# Mutating a nanobody against phycobilisome degradation protein NblA

Target, NblA from Cyanobacteriota: MMKTQTLLPQFTIAELVFQVYHSGLLTPTHRQQLKTALLNDCLTEEDQTAINRLLHAVRRGWLKVVD

Starting nanobody, numbered sequentially along its chain: QVQLVESGGGLVQAGGSLRLSCAASGNISSSYSVGWYRQTPGSQRELVATIIITRSNYAGNTNYVDSVKGRFTISGDNAKNTVYLQMSSLKPEDTAVYYCNLGKLSSRSGDVYSYWGQGTQVTVSS

Here is the predicted structure of the unmutated complex.
């Protein structure tokens, strides 16, 4: 199923992870990218694992969530 | 099991240039990111520039703090596992110890493992 509602620039999950890694911040842009990725039916196992780990870090309060 | 060695620091006059190198050895597989940081005595390390290296070679994979935009360029040589920071139009305010950091993404766990070099001194005289 094609995701027709996203207009975000192309990026990889690895790039999102590294941006958050260096900044320690989860921005509104990052949260939109993550939401888009979670609606993707074609995520690889590696991408899903990285997303799950990032979400774990958010739940544990290890990242600063910025509005 | 990644080792990082920074080199290329030194003393340079304001307006001059230096190129820093961060040579990585050990198990560096598919996706990683290198950040250059700098630190003066009594301050926390400050991020300067990042490069993200993935199999996709995605455009726009570098980023810079505003104070160095247009003057510093980060680049990588994947064949040599080396990342460079080309510093131009140097100012006395750029004087610091420069450190490279490598974050390695584990495809198995999703963790980012962090490695630091020992640092290289950059001194810019007026």
């Amino acid at each position: 199923m094609m995701k027709t509602q996203t207009l975000l620039p192309q990026f990889t999950i690895a790039e999102l992870v590294f941006q958050v890694y260096h900044s320690g911040l989860l921005t509104p842009t990052h949260r939109q990218q993550l939401k888009t990725a979670l609606l993707n039916d074609c995520l690889t196992e590696e991408d899903q694992t990285a997303i799950n780990r990032l979400l774990h870090a958010v739940r544990r309060g290890w990242l600063k969530v910025v509005d | 099991q990644v080792q990082l060695v920074e080199s290329g620091g030194g003393l340079v006059q304001a307006g001059g240039s230096l190129r820093l190198s961060c040579a990585a050895s050990g198990n560096i597989s598919s996706s990683y990111s290198v950040g250059w940081y700098r630190q003066t005595p009594g301050s926390q390390r400050e991020l300067v520039a990042t490069i993200i290296i993935t199999r996709s070679n995605y455009a726009g994979n570098t980023n810079y703090v505003d104070s160095v935009k247009g003057r510093f360029t980060i680049s990588g040589d994947n064949a040599k596992n080396t990342v460079y920071l080309q510093m131009s139009s140097l100012k006395p305010e750029d004087t610091a110890v420069y450190y490279c950091n490598l974050g390695k993404l584990s495809s198995r766990s999703g963790d980012v493992y962090s490695y630091w070099g020992q640092g290289t001194q950059v001194t810019v005289s007026s």

Every structure and outcome here comes from a computational prediction, not a laboratory measurement.

## L105W

Q: What happens when the nanobody's L105, in CDR3, becomes tryptophan?

A: Predicted affinity falls far below that of the parent, the best design to date. Leucine rests against target A14 and F18, while the mutant has no reliably modelled complex. The bulky indole probably does not fit there.

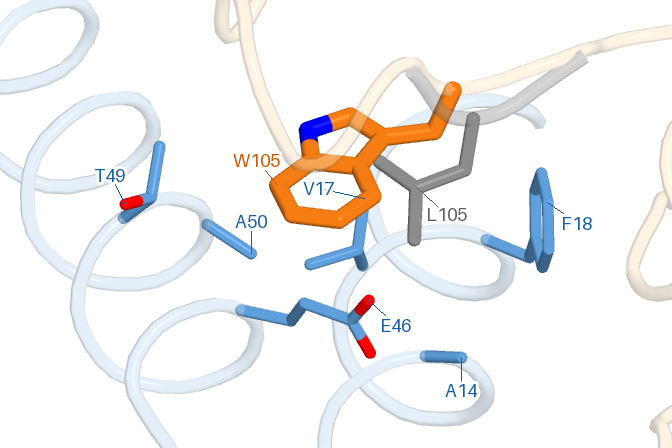
L105W overlaid on the parent's pose near target A14, F18 and A50, with the old side chain gray, the new one orange and target residues blue. Each close-up shows one of several predicted models, with close polar atoms joined by dashes; the description keeps to bonds found in a majority of the models.

## S114D

Q: How does aspartate fare at CDR3 position 114?

A: It is computed to be strongly unfavorable. Serine touches target Y21 and hydrogen-bonds to it, but the mutant cannot be placed with confidence. A charge beside that ring may be costly to shield from water.

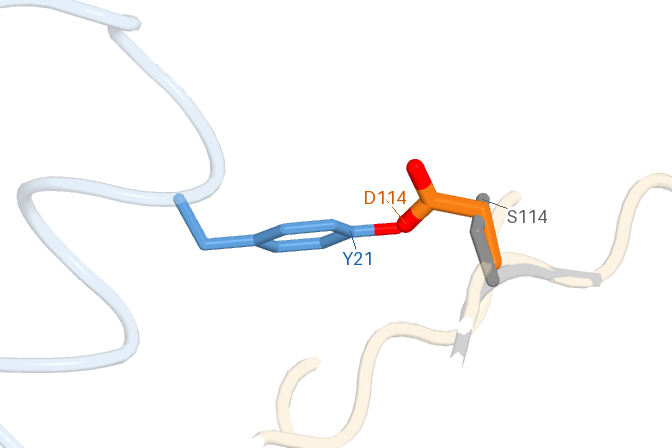
S114D overlaid on the parent's pose beside target Y21.

## N101F

Q: What does phenylalanine do in place of N101 in CDR3?

A: Predicted affinity is much lower. Asparagine hydrogen-bonds to target Y21, which a phenyl ring cannot do. With no dependable structure for the mutant, added bulk is an equally plausible cause.

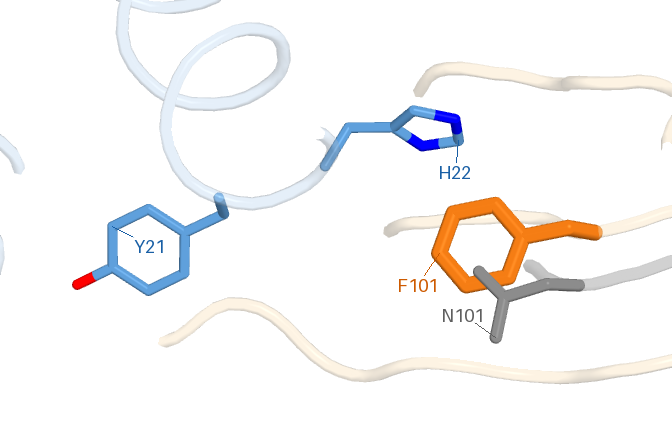
N101F with target Y21 and H22.

## S33N

Q: What follows from exchanging S33 in CDR1 for asparagine?

A: Predicted affinity drops steeply. Serine lies against target F18 and hydrogen-bonds to H22, whereas the mutant's placement is uncertain. Asparagine is also polar, so size and geometry seem to matter here.

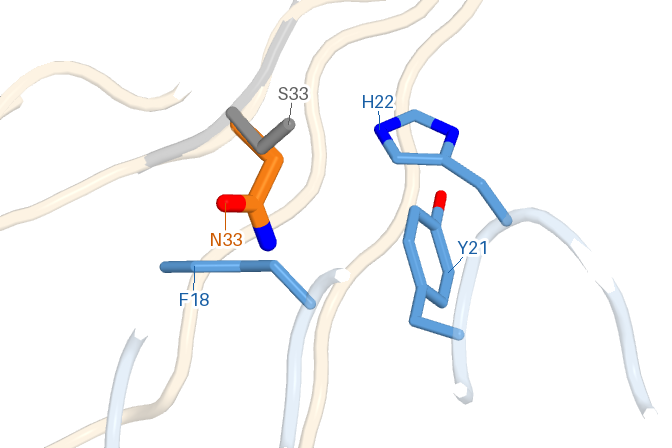
S33N overlaid on the parent's pose near target F18, Y21 and H22.

## S107R

Q: What is the effect of arginine at CDR3 position 107?

A: Predicted affinity is essentially unchanged, and the parent stays. Arginine keeps serine's contact with target E46 and adds a salt bridge. The cost of desolvating the charges and restraining a long side chain may cancel the attraction.

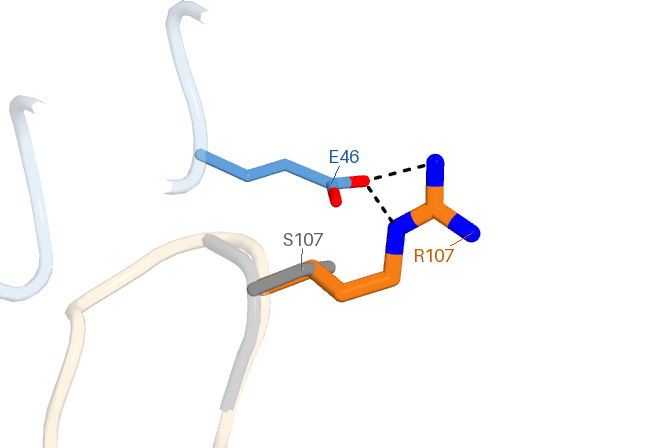
S107R beside target E46.

## S31H and S33F

Q: How does CDR1 respond to histidine at 31 and phenylalanine at 33?

A: The pair is computed to be highly unfavorable. The parent's S31 only grazes target A14 and F18, while its S33 meets F18 and bonds to H22. The mutant gives no trustworthy complex. Crowding is plausible, but neither mutation can be blamed alone.

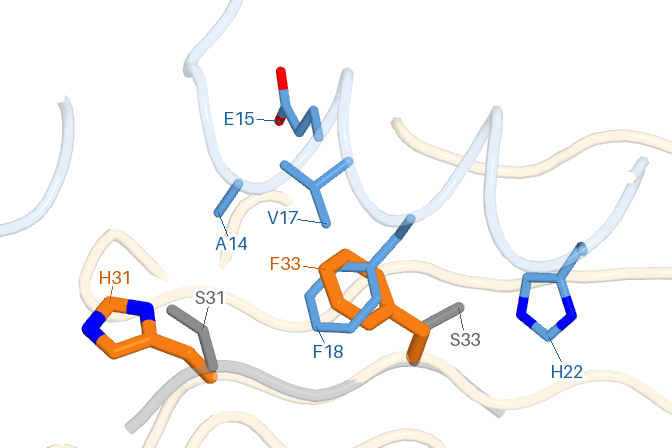
S31H and S33F overlaid on the parent's pose near target A14, F18 and H22.

## Y32L

Q: What happens when Y32 in CDR1 becomes leucine?

A: Predicted affinity falls sharply, and the docking becomes uncertain. Tyrosine merely brushes target F18, so contacts do not explain the loss. Its ring may help shape the loop.

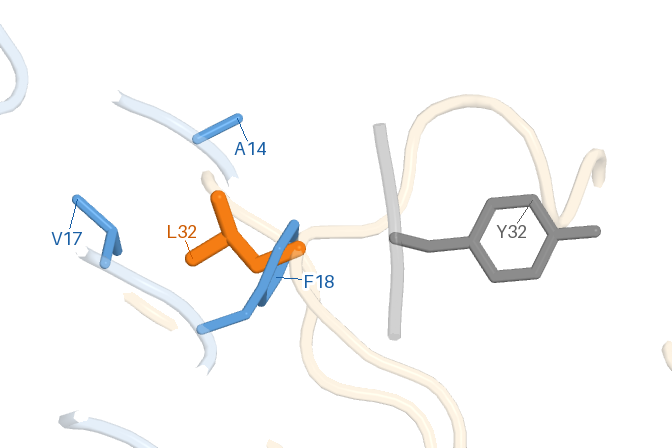
Y32L overlaid on the parent's pose near target A14, V17 and F18.

## G103L and S109T

Q: What do leucine at 103 and threonine at 109 do together in CDR3?

A: Predicted affinity rises, and this mutant becomes the parent. Glycine hardly reaches target F18 and Y21, whereas leucine nestles against both and H22. Threonine, like serine, only skims target T49 and R53.

The nanobody's N101 loses its hydrogen bond to target Y21, D111 its close packing with R53, and V112 its contact with F18. Leucine filling space among the rings plausibly outweighs these losses, though neither mutation is tested alone.

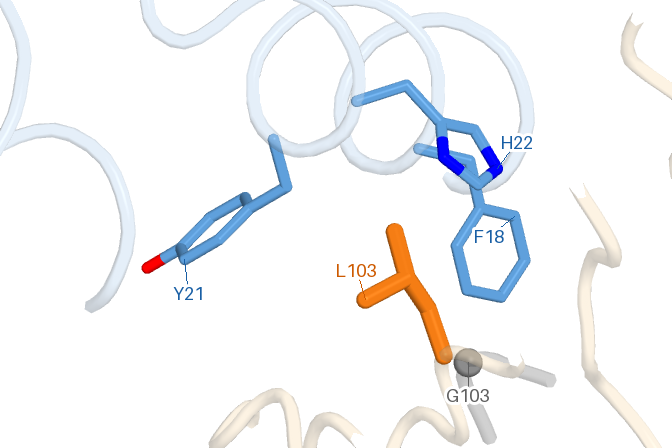
G103L with target F18, Y21 and H22.

## S33L

Q: How does leucine fare at CDR1 position 33?

A: Predicted affinity is far lower than the parent's, and no convincing complex emerges. Leucine cannot make serine's hydrogen bond to target H22 and may be too large beside F18.

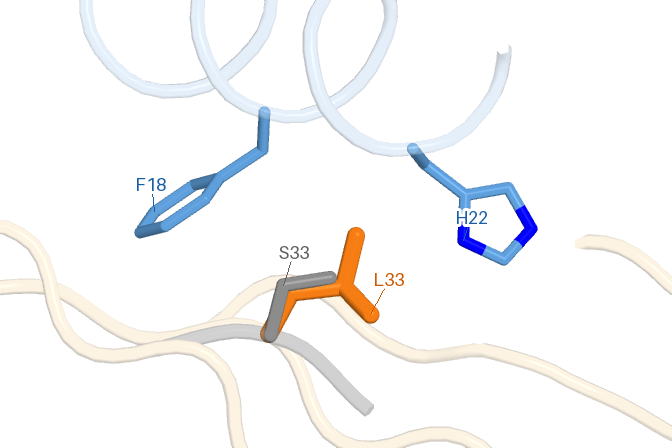
S33L with target F18 and H22.

## Y32L with L103 and T109 present

Q: What does Y32L do in the current parent?

A: It is again computed to be very unfavorable, leaving the binding mode unresolved. Tyrosine still has only a glancing contact with target F18, so a structural role in CDR1 remains a reasonable guess.

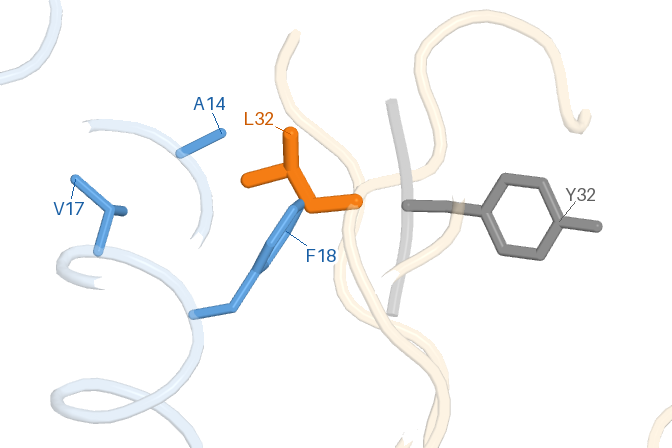
Y32L overlaid on the current parent's pose near target A14, V17 and F18.

## S33G

Q: What if CDR1 position 33 becomes glycine?

A: Predicted affinity falls a long way. Glycine loses the hydrogen bond to target H22 and scarcely meets F18. The nanobody shifts, breaking its hydrogen bonds from Y37 to target H22 and from N61 to target E15, and parting its L105 from target A14. Since larger residues also fare poorly, serine appears to supply both the fitting size and a well-placed hydroxyl.

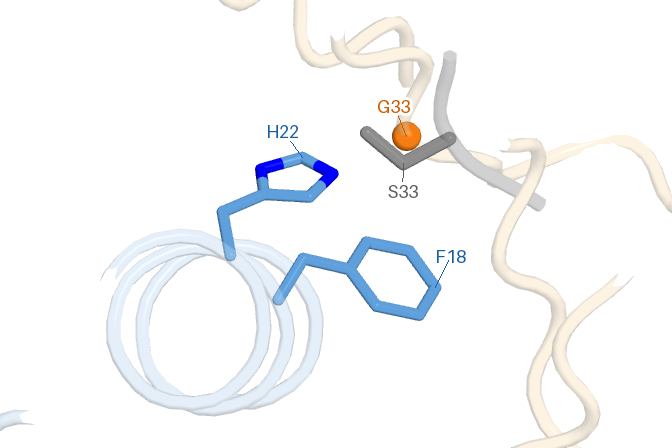
S33G with target F18 and H22.

## V112T

Q: How does threonine compare with V112 in CDR3?

A: The mutant has much lower predicted affinity. Both residues lie against target Y21, so the contacts alone give no reason. Threonine swaps a methyl for a hydroxyl, which may suit the aromatic surface less well.

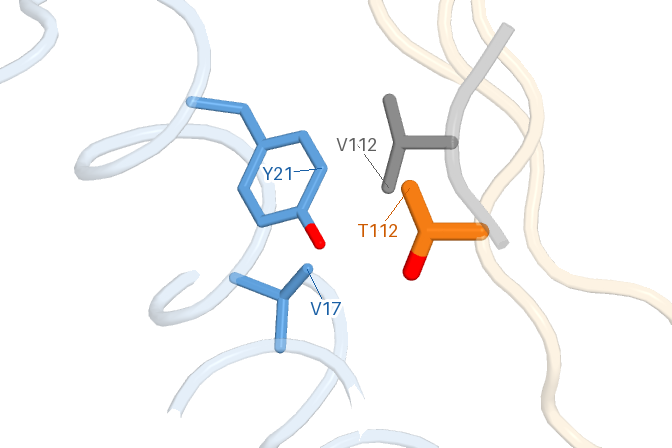
V112T with target V17 and Y21.

## D111R

Q: What comes of reversing the charge at CDR3 position 111?

A: Predicted affinity is higher, and the mutation is carried forward. Aspartate forms a salt bridge with target R53, while arginine presses against R53 and brings two positive charges close. Arginines can stack, which may help, but the contacts do not clearly account for the gain.

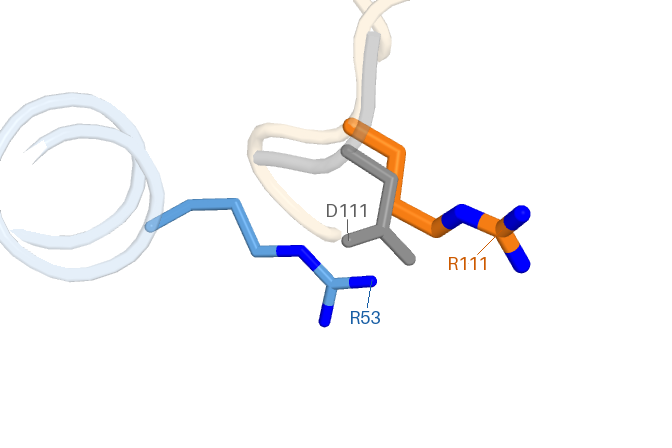
D111R beside target R53.

## L103M

Q: What changes with methionine at CDR3 position 103?

A: Predicted affinity holds roughly level, so leucine stays. Both side chains contact target F18, Y21 and H22, suggesting that this spot accepts nonpolar groups of similar size.

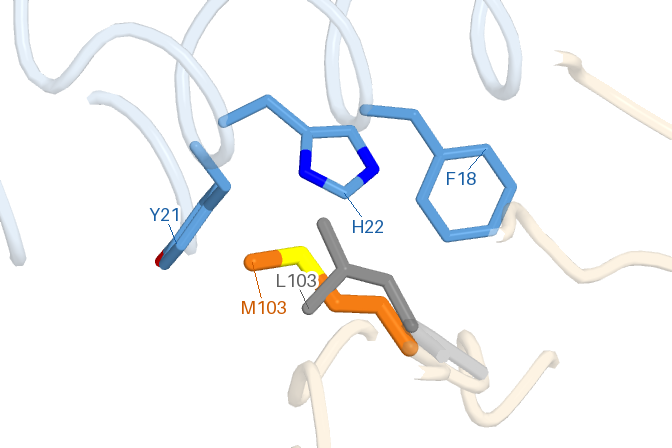
L103M with target F18, Y21 and H22.

## T50D and L105N

Q: How do aspartate at 50 in CDR2 and asparagine at 105 in CDR3 fare together?

A: Predicted affinity plunges, and the complex cannot be modelled reliably. In the parent, threonine touches target H22 and leucine covers target A14 and F18. Both replacements are more polar and may be costly to bury, but their effects cannot be separated.

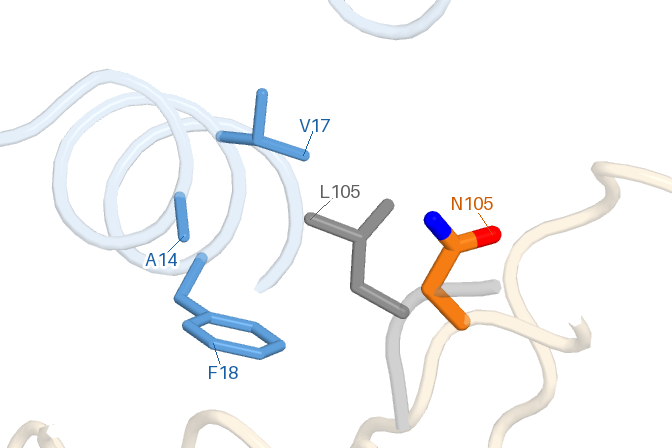
L105N overlaid on the parent's pose near target A14, V17 and F18.

## I52F

Q: What does phenylalanine do in place of I52 in CDR2?

A: It is computed to be favorable, and this mutant is the new parent. The ring keeps isoleucine's contacts with target E15 and F18 and also reaches A14. In the nanobody framework, L47 now touches target S23, and N61 settles against target E15. The broader side chain probably covers this helix face more fully.

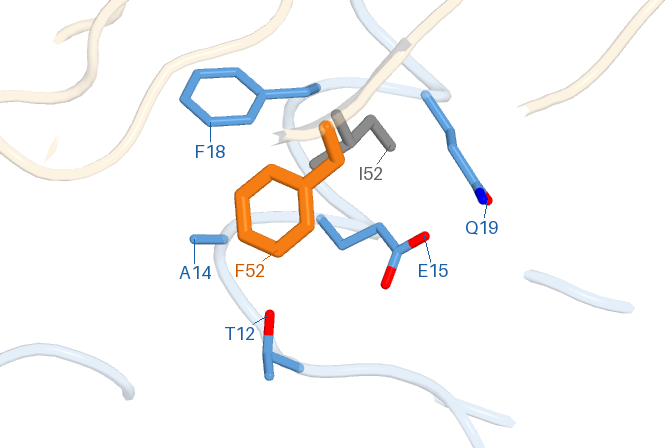
I52F with target A14, E15 and F18.

## F52Y and L103Q

Q: What follows from tyrosine at 52 in CDR2 with glutamine at 103 in CDR3?

A: Predicted affinity is far lower. The parent's F52 meets target A14, E15 and F18, and its L103 meets F18, Y21 and H22. The mutant docks differently, with neither new residue in consistent contact. Added polarity may disrupt the hydrophobic fit, though either mutation could be responsible.

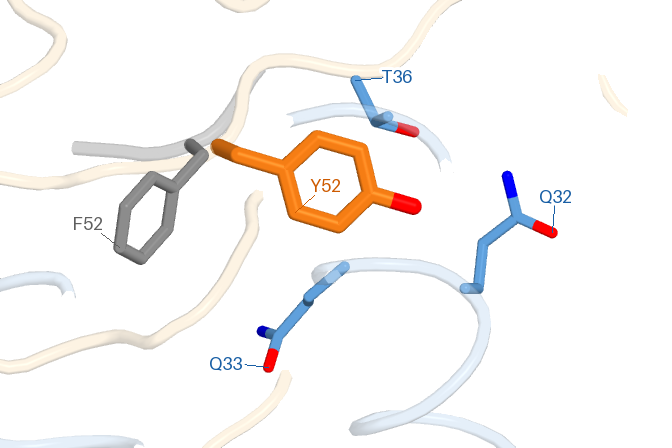
F52Y with the parent laid onto the mutant's pose, showing target Q32, Q33 and T36.

## L103Y

Q: How does tyrosine fare at CDR3 position 103?

A: Predicted affinity falls heavily. Tyrosine retains the contacts with target F18, Y21 and H22 and adds a hydrogen bond to the backbone of Y21. However, the nanobody's L47 loses target S23, and its S107 loses target E46. The larger ring may wedge the surfaces apart where leucine and methionine fit.

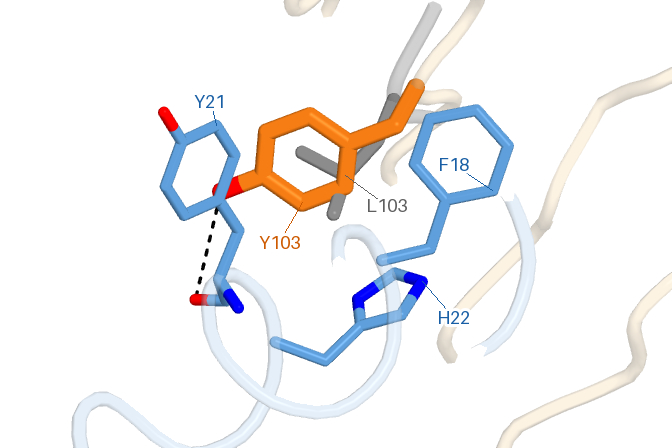
L103Y with target F18, Y21 and H22.

## The final design

The best design carries I52F, G103L, S109T and D111R. Its modelled interface is confident, and its predicted affinity is far higher than the starting nanobody's.

Final sequence: QVQLVESGGGLVQAGGSLRLSCAASGNISSSYSVGWYRQTPGSQRELVATIFITRSNYAGNTNYVDSVKGRFTISGDNAKNTVYLQMSSLKPEDTAVYYCNLLKLSSRTGRVYSYWGQGTQVTVSS

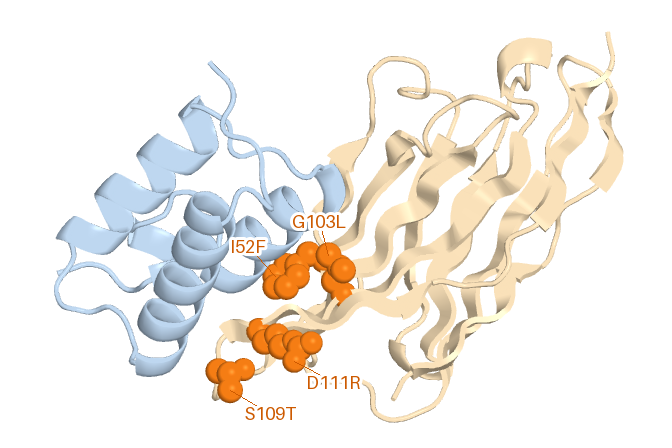
The final complex, with the target pale blue, the nanobody pale orange and side chains that differ from the start as orange spheres.

## What NblA wants from a binder

The predictions favor close, largely nonpolar coverage of the target helix bearing A14, E15, F18, Y21 and H22. On the nanobody, that means phenylalanine at 52, leucine or methionine at 103, leucine at 105 and valine at 112.

They also favor keeping the nanobody's S33 and Y37, which hydrogen-bond to target H22, and its N61, which bonds to target E15. Nanobody L47 and T50 add contact around target H22, and Y32, N101 and S114 are each preferred to the one alternative tried.

Charge pairing is a weaker guide. A salt bridge to target E46 brings no clear computed gain, and arginine is favored over aspartate beside target R53.

The changes to avoid, by these predictions, are replacing the nanobody's S33, placing large rings at 101, 103 or 105, and adding polarity against the target's aromatic patch. A new hydrogen bond need not help if the surrounding fit suffers.